Engineer: This site on bacterial ribosomal protein uL18 mixes exposed aromatic and aliphatic side chains on strands with polar, often charged loops. How does a minibinder cover the greasy parts while satisfying the polar groups beside them?

The target sequence is: MSRKTQQRARMRKVRHRRVRKSIRGDAARPRLNVFRSLKHIYAQVIDDTAGATLLSLSTNTPEIRSQLESGMDRKAQSRLVGQVLGEKMKAQGVSSVTFDRGGYQYHGRVKALAEGVRECGLEF

The starting binder is: HMSLEERIVEAAEEAAEDYIEGANRMYGLEIEPDVEIELKSKEVVEIRINARLKNPKSAKDIAHFVQAMQSLQMLLVDIAKELIEEDLQ

This is the structural model for those sequences.
């Protein structure tokens, strides 16, 4: 493992802290938080004022896994997560969120998830 | 082969490890996972999350840790529930 890899991880951590500090959600406009792991993409809808997670969904969640089809690439899987999460948000009366992508760039799987949420009519 | 309990434990431990790895990067945290699952009876599954947060730097880190554990709990409950439902069919 090279020094570059360690430095990239450290720099990503610094950016995440900065973005996180500037983004907060409440019950009316919760924080849509998105991050990737080695195997999956995870999304949460958080009311920071209550300190509560309202919704949580991922490609590792059984409801999503049951809808994954052979041949779906990771962007398509991420979009599906966004679509289902958006439907759940609408069912709970949430129509607007504050998007928190941390230090991740807005492209690829993160963007695909966000677009899925927007397709349900969520504003952010 | 594997019992229902063993299947739940394996799936939950794998999910927790993967989730926490991502959450640590997202929040800049040092969460050390330790998740235990026990099938107490046909009707009772016990999930114990003994995760530790090392070196918190602020109250925000603690808040993010709590939020992350809430989300992880929701994921683990979903996984256990699905496996139990599959086994009953």
């Amino acid at each position: 493992m090279s020094r570059k890899t360690q430095q990239r991880a450290r720099m990503r951590k610094v950016r995440h802290r900065r973005v996180r500090k500037s983004i907060r959600g409440d019950a009316a406009r919760p924080r849509l938080n998105v991050f990737r792991s080695l195997k999956h993409i995870y999304a949460q809808v958080i009311d920071d004022t209550a300190g509560a997670t309202l919704l949580s969904l991922s490609t590792n969640t059984p409801e999503i896994r049951s809808q994954l089809e052979s041949g779906m690439d990771r962007k398509a899987q991420s979009r599906l997560v966004g679509q289902v999460l958006g439907e759940k948000m609408k069912a709970q009366g949430v129509s607007s969120v504050t998007f928190d992508r941390g230090g991740y760039q807005y492209h690829g799987r993160v963007k695909a998830l966000a677009e899925g949420v927007r397709e349900c009519g969520l504003e952010f | 082969h594997m019992s229902l309990e063993e299947r739940i434990v394996e799936a939950a431990e794998e999910a927790a490890e993967d989730y926490i790895e991502g959450a640590n990067r997202m929040y800049g945290l040092e969460i050390e996972p330790d998740v235990e699952i026990e099938l107490k009876s046909k009707e009772v599954v016990e999930i114990r999350i003994n995760a530790r947060l090392k070196n918190p730097k602020s109250a925000k880190d603690i808040a993010h840790f709590v939020q992350a554990m809430q989300s992880l709990q929701m994921l683990l409950v979903d996984i256990a529930k699905e496996l139990i439902e599959e086994d009953l069919q």

Analyst: All structures and effects here come from comparing computed models, not from measurements. Mutations are in the binder, and each round is judged against the parent, the best design so far.

Engineer: Should E to W at position 14 and Y to V at position 19 go into affinity maturation?

Analyst: No, they are predicted to undermine binding severely. In the parent, E14 forms a salt bridge with target K39, and Y19 lies against target F35 and Y42. The variant has no reliable placement, perhaps because it gives up both a charge pair and that ring packing.

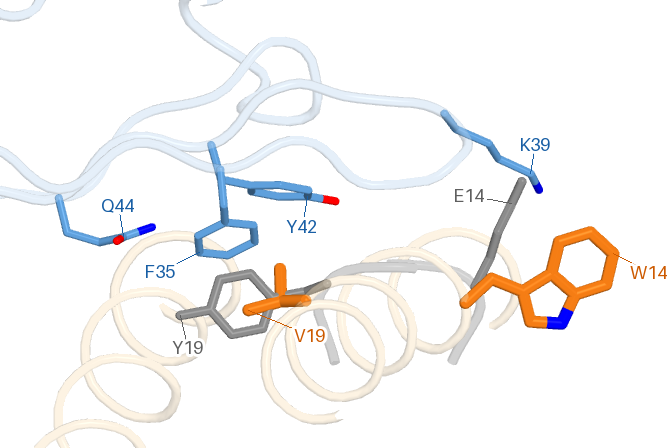
E to W at position 14 and Y to V at position 19, overlaid on the parent's pose near target F35, K39 and Y42, with old side chains gray, new ones orange and target residues blue. Dashes in these pictures mark polar contacts in a single prediction; the text counts only contacts that most of the models share.

Engineer: If we change L to M at position 75, do we lose affinity?

Analyst: Yes, predicted affinity falls sharply. L75 rests on target N60 and T61, and the variant cannot be placed confidently. Both side chains are hydrophobic, so leucine's branched shape may matter.

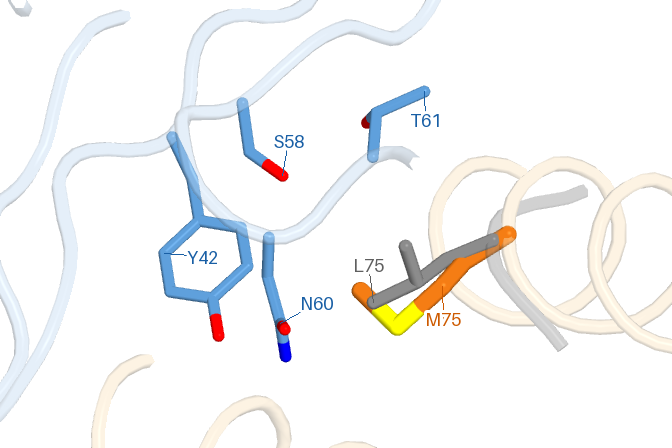
L to M at position 75, overlaid on the parent's pose near target N60 and T61.

Engineer: What do R to W at position 25 and Y to L at position 27 do to the strength of the complex?

Analyst: They weaken it greatly in the prediction. R25 hydrogen-bonds to the backbone of target R36, and Y27 to target N33. Losing those polar links could explain it, but the new pose is too uncertain to tell.

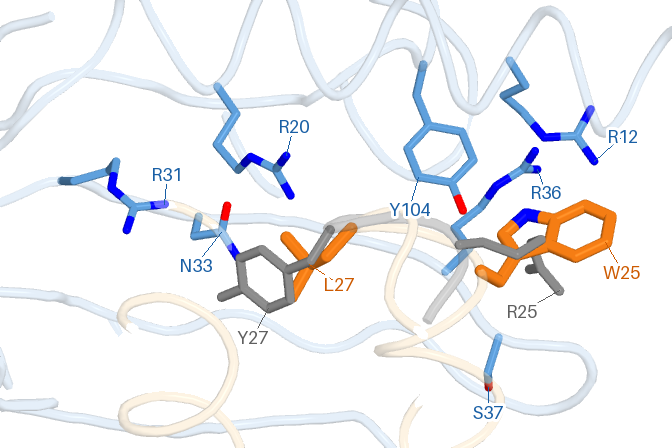
R to W at position 25 and Y to L at position 27, overlaid on the parent's pose near target N33 and R36.

Engineer: Should we adopt Y to F at position 19 with I to H at position 79?

Analyst: No, the pair seems to undermine modelled binding. F19 keeps the packing on target F35 and Y42, while H79 stays on target P62 and adds a hydrogen bond to the target's N60 backbone. Elsewhere, binder E82 gains a salt bridge to target R65, but binder E14 and D18 let go of target K39, which may outweigh the gains.

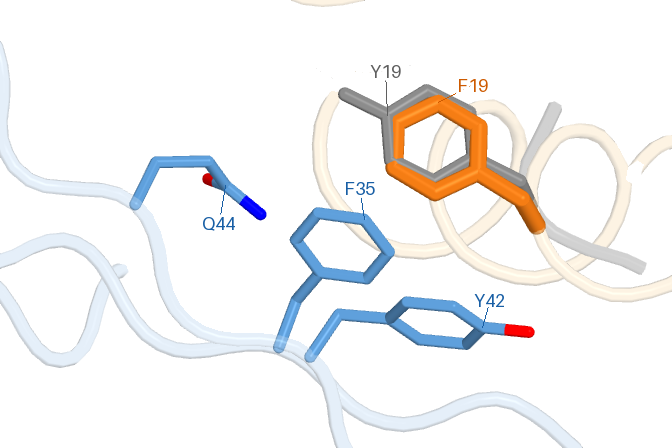
Y to F at position 19, beside target F35, Y42 and Q44.

Engineer: Does M to H at position 26 cost us affinity?

Analyst: No, we gain predicted affinity, and this becomes the parent. In the first helix, M26 touches target F35 and G102, and its backbone bonds to target H16. Histidine keeps the F35 contact and trades the others for a hydrogen bond to target N33. A polar ring plausibly suits this spot, where an aromatic group adjoins an amide.

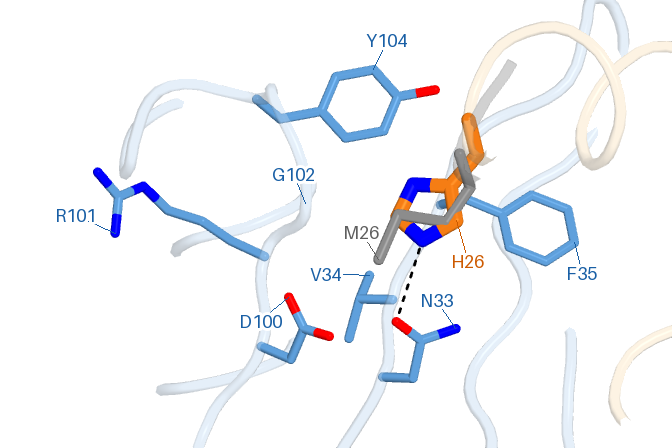
M to H at position 26, beside target N33, F35 and G102.

Engineer: How do Y to Q at position 19 and G to R at position 22 affect the complex?

Analyst: They are expected to weaken it badly, and no dependable pose emerges. Glutamine removes the ring lying on target F35 and Y42. G22 only grazes target F35, R36 and S37, but arginine may be too large for that gap.

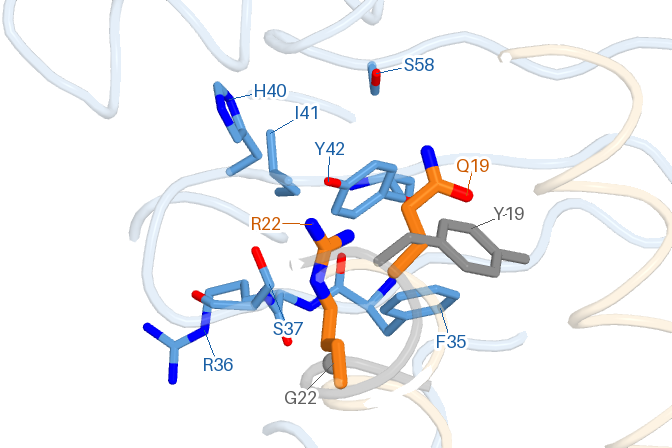
Y to Q at position 19 and G to R at position 22, overlaid on the parent's pose near target F35, S37 and Y42.

Engineer: Should E to K at position 21 and S to D at position 71 go forward?

Analyst: No, predicted binding is far poorer, with the placement unresolved. E21 contacts target L38 and bonds to its backbone, while S71 sits against target Q44. Lysine cannot accept a hydrogen bond as glutamate does, and aspartate may bury a charge; either could be responsible.

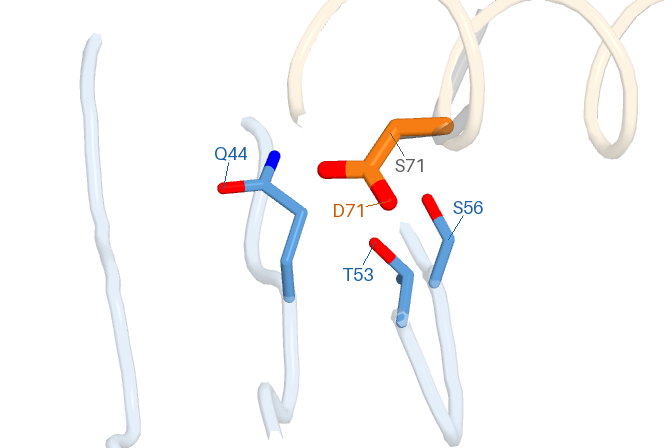
S to D at position 71, overlaid on the parent's pose near target Q44, T53 and S56.

Engineer: If we change Q to S at position 70 and L to N at position 75, do we lose affinity?

Analyst: Yes, computed affinity drops steeply. Q70 hydrogen-bonds to target G51 and T53, and L75 leans on target T61. Serine may be too short and asparagine too polar, though there is no trustworthy pose to check.

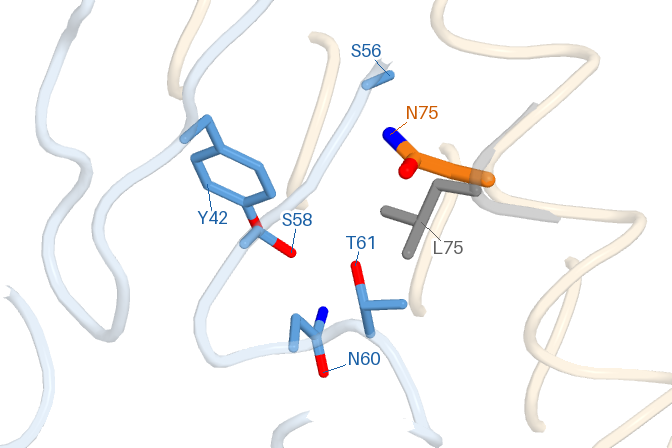
L to N at position 75, overlaid on the parent's pose near target N60 and T61.

Engineer: What do H to F at position 26 and K to E at position 81 do to binding?

Analyst: They weaken predicted binding greatly and leave the pose uncertain. Phenylalanine cannot make histidine's hydrogen bond to target N33. K81 has no consistent target partner, but its charge reversal could also contribute.

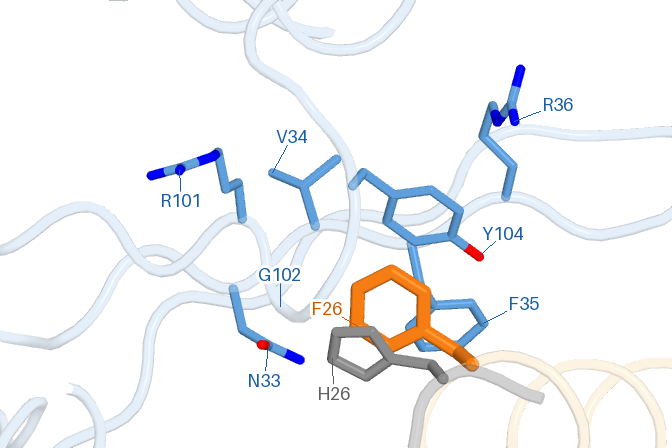
H to F at position 26, overlaid on the parent's pose near target N33 and F35.

Engineer: Do Q to L at position 70 and I to M at position 79 belong in affinity maturation?

Analyst: No, modelled binding suffers heavily. Q70 bonds to the backbone of target G51 and T53 and to the T53 side chain, whereas leucine merely brushes them. M79 keeps isoleucine's contact with target P62, so the lost hydrogen bonds are the likelier cause.

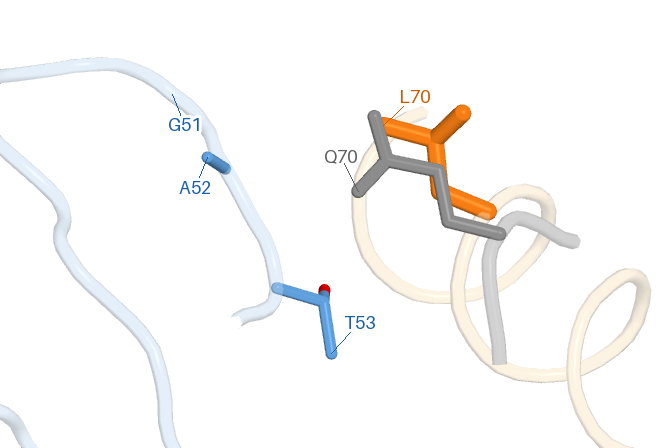
Q to L at position 70, beside target G51, A52 and T53.

Engineer: With D to N at position 18 and Y to F at position 27, do we lose affinity?

Analyst: Yes, predicted affinity plunges, and no convincing pose remains. D18 hydrogen-bonds to target S37, Y42 and the K39 backbone, and Y27 to target N33. The shapes hardly change, which points to the missing charge, the missing hydroxyl, or both.

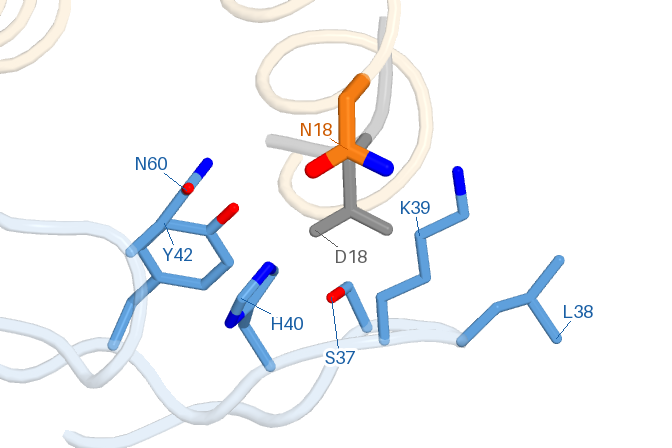
D to N at position 18, overlaid on the parent's pose near target S37, K39 and Y42.

Engineer: What do Q to N at position 67 and E to Y at position 82 do to the complex?

Analyst: They strengthen it in the prediction, and both second-helix mutations join the parent. N67 still touches target I46 but loses glutamine's hydrogen bonds to target R31 and D48. Y82 rests on target P62 as glutamate does, while binder D78 loses its contact there. An aromatic ring may cover proline better, but the contacts don't clearly explain the gain or assign it to either mutation.

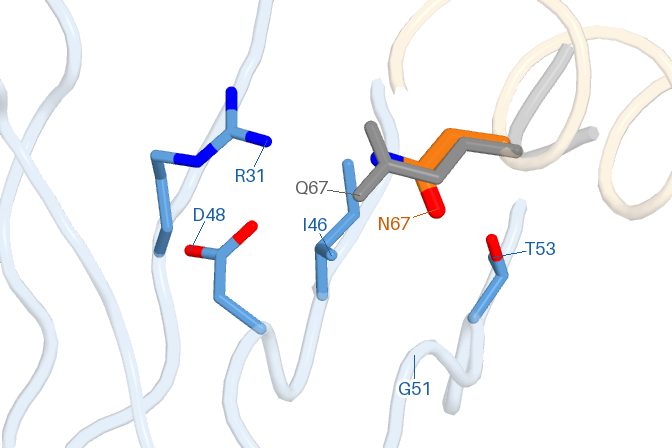
Q to N at position 67, beside target R31, I46 and D48.

Engineer: Should we take up D to E at position 18 and M to T at position 74?

Analyst: No, they are predicted to undermine binding substantially. The longer E18 keeps target S37 and K39 but loses the bond to target Y42. M74 spans target T53, L55 and S56, whereas threonine scarcely reaches S56. Both losses may count.

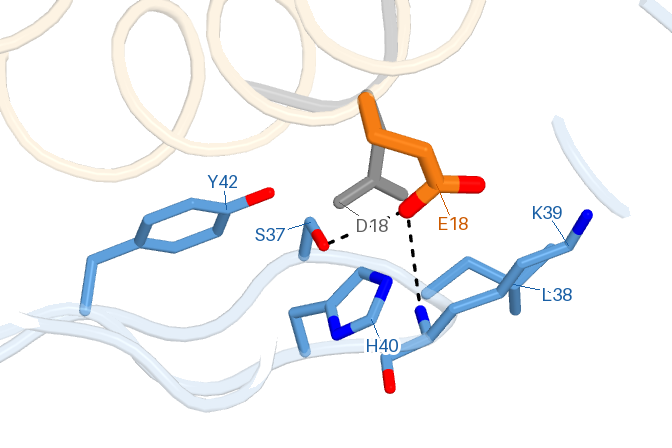
D to E at position 18, with the parent overlaid on the new pose near target S37, K39 and Y42.

Engineer: If we change H to S at position 26, does affinity fall?

Analyst: Yes, predicted affinity falls. Serine touches target F35 and Y104 and bonds to the target's G102 backbone. That apparently fails to replace histidine's ring and its bond to target N33.

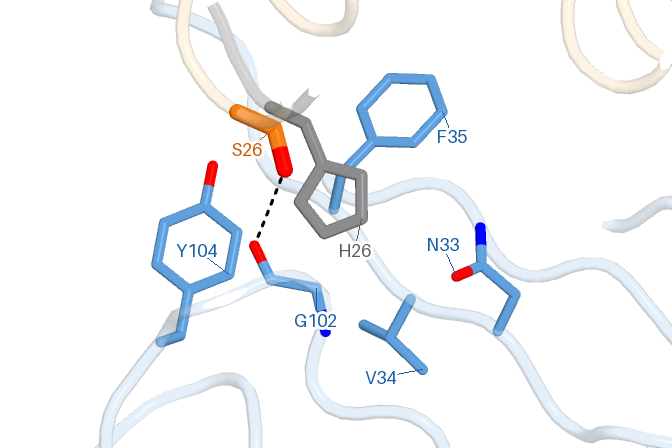
H to S at position 26, beside target N33, F35, G102 and Y104.

Engineer: How does the complex respond to Y to F at position 19 with A to I at position 23?

Analyst: It is predicted to strengthen, so both enter the parent. F19 retains target F35 and Y42, and I23 offers F35 more hydrophobic surface than alanine. Binder N67 and S71 gain hydrogen bonds to target Q44, and D78 regains target P62, though M74 leaves target S56. F19 also appears in the earlier losing pair, so I23 may be the helpful change, but the parents differ and neither mutation is isolated.

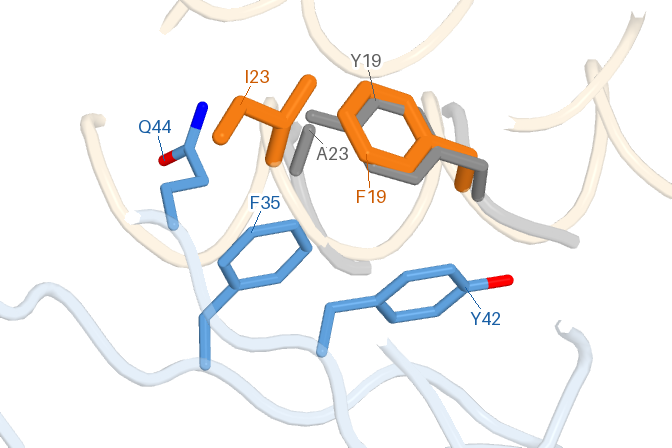
Y to F at position 19 and A to I at position 23, beside target F35, Y42 and Q44.

Engineer: Should I to P at position 23 go into affinity maturation?

Analyst: No, expected binding is far weaker. Proline still meets target F35, but binder D18 loses target K39, and H26 loses its bond to target N33. Lacking a backbone NH, proline probably distorts the first helix.

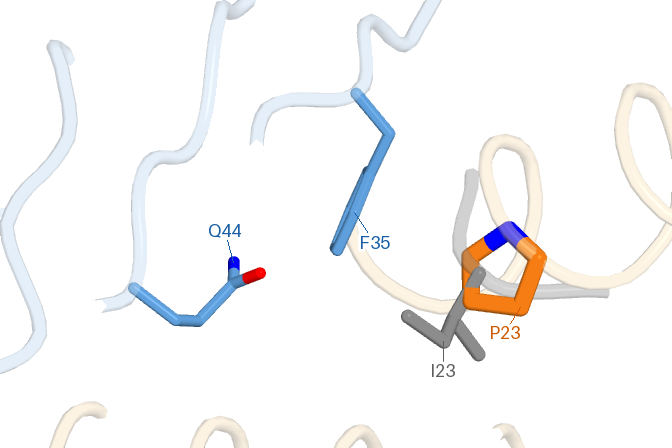
I to P at position 23, beside target F35 and Q44.

Engineer: Which design is best overall?

Analyst: The one carrying F19, I23, H26, N67 and Y82. It is predicted to bind far better than the start, with a confidently modelled interface.

Its sequence is: HMSLEERIVEAAEEAAEDFIEGINRHYGLEIEPDVEIELKSKEVVEIRINARLKNPKSAKDIAHFVNAMQSLQMLLVDIAKYLIEEDLQ

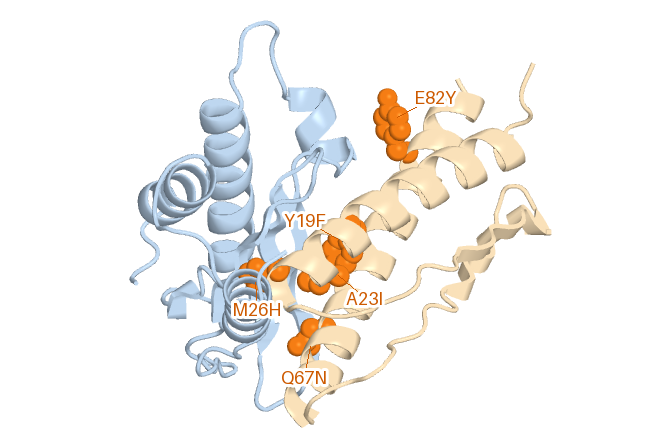
The final complex, with the target pale blue, the binder pale orange and side chains that differ from the start as orange spheres.

Engineer: So what does this target want from a binder?

Analyst: On the binder's first helix, the predictions favor hydrophobic cover for target F35 and Y42, from an aromatic ring at 19 paired with isoleucine at 23. Histidine at 26 combines packing with a hydrogen bond to target N33. Around these, they favor keeping the short acidic D18 and the polar contacts of E14, E21, R25 and Y27, though that evidence comes from paired mutations.

On the second helix, they favor Q70 for bonding to the target backbone, a small S71, a long hydrophobic M74 and a branched L75, with N67 and Y82 taken together. They disfavor proline at 23, serine at 26 and methionine at 75 and, less certainly, bulk at 22 or negative charge at 71.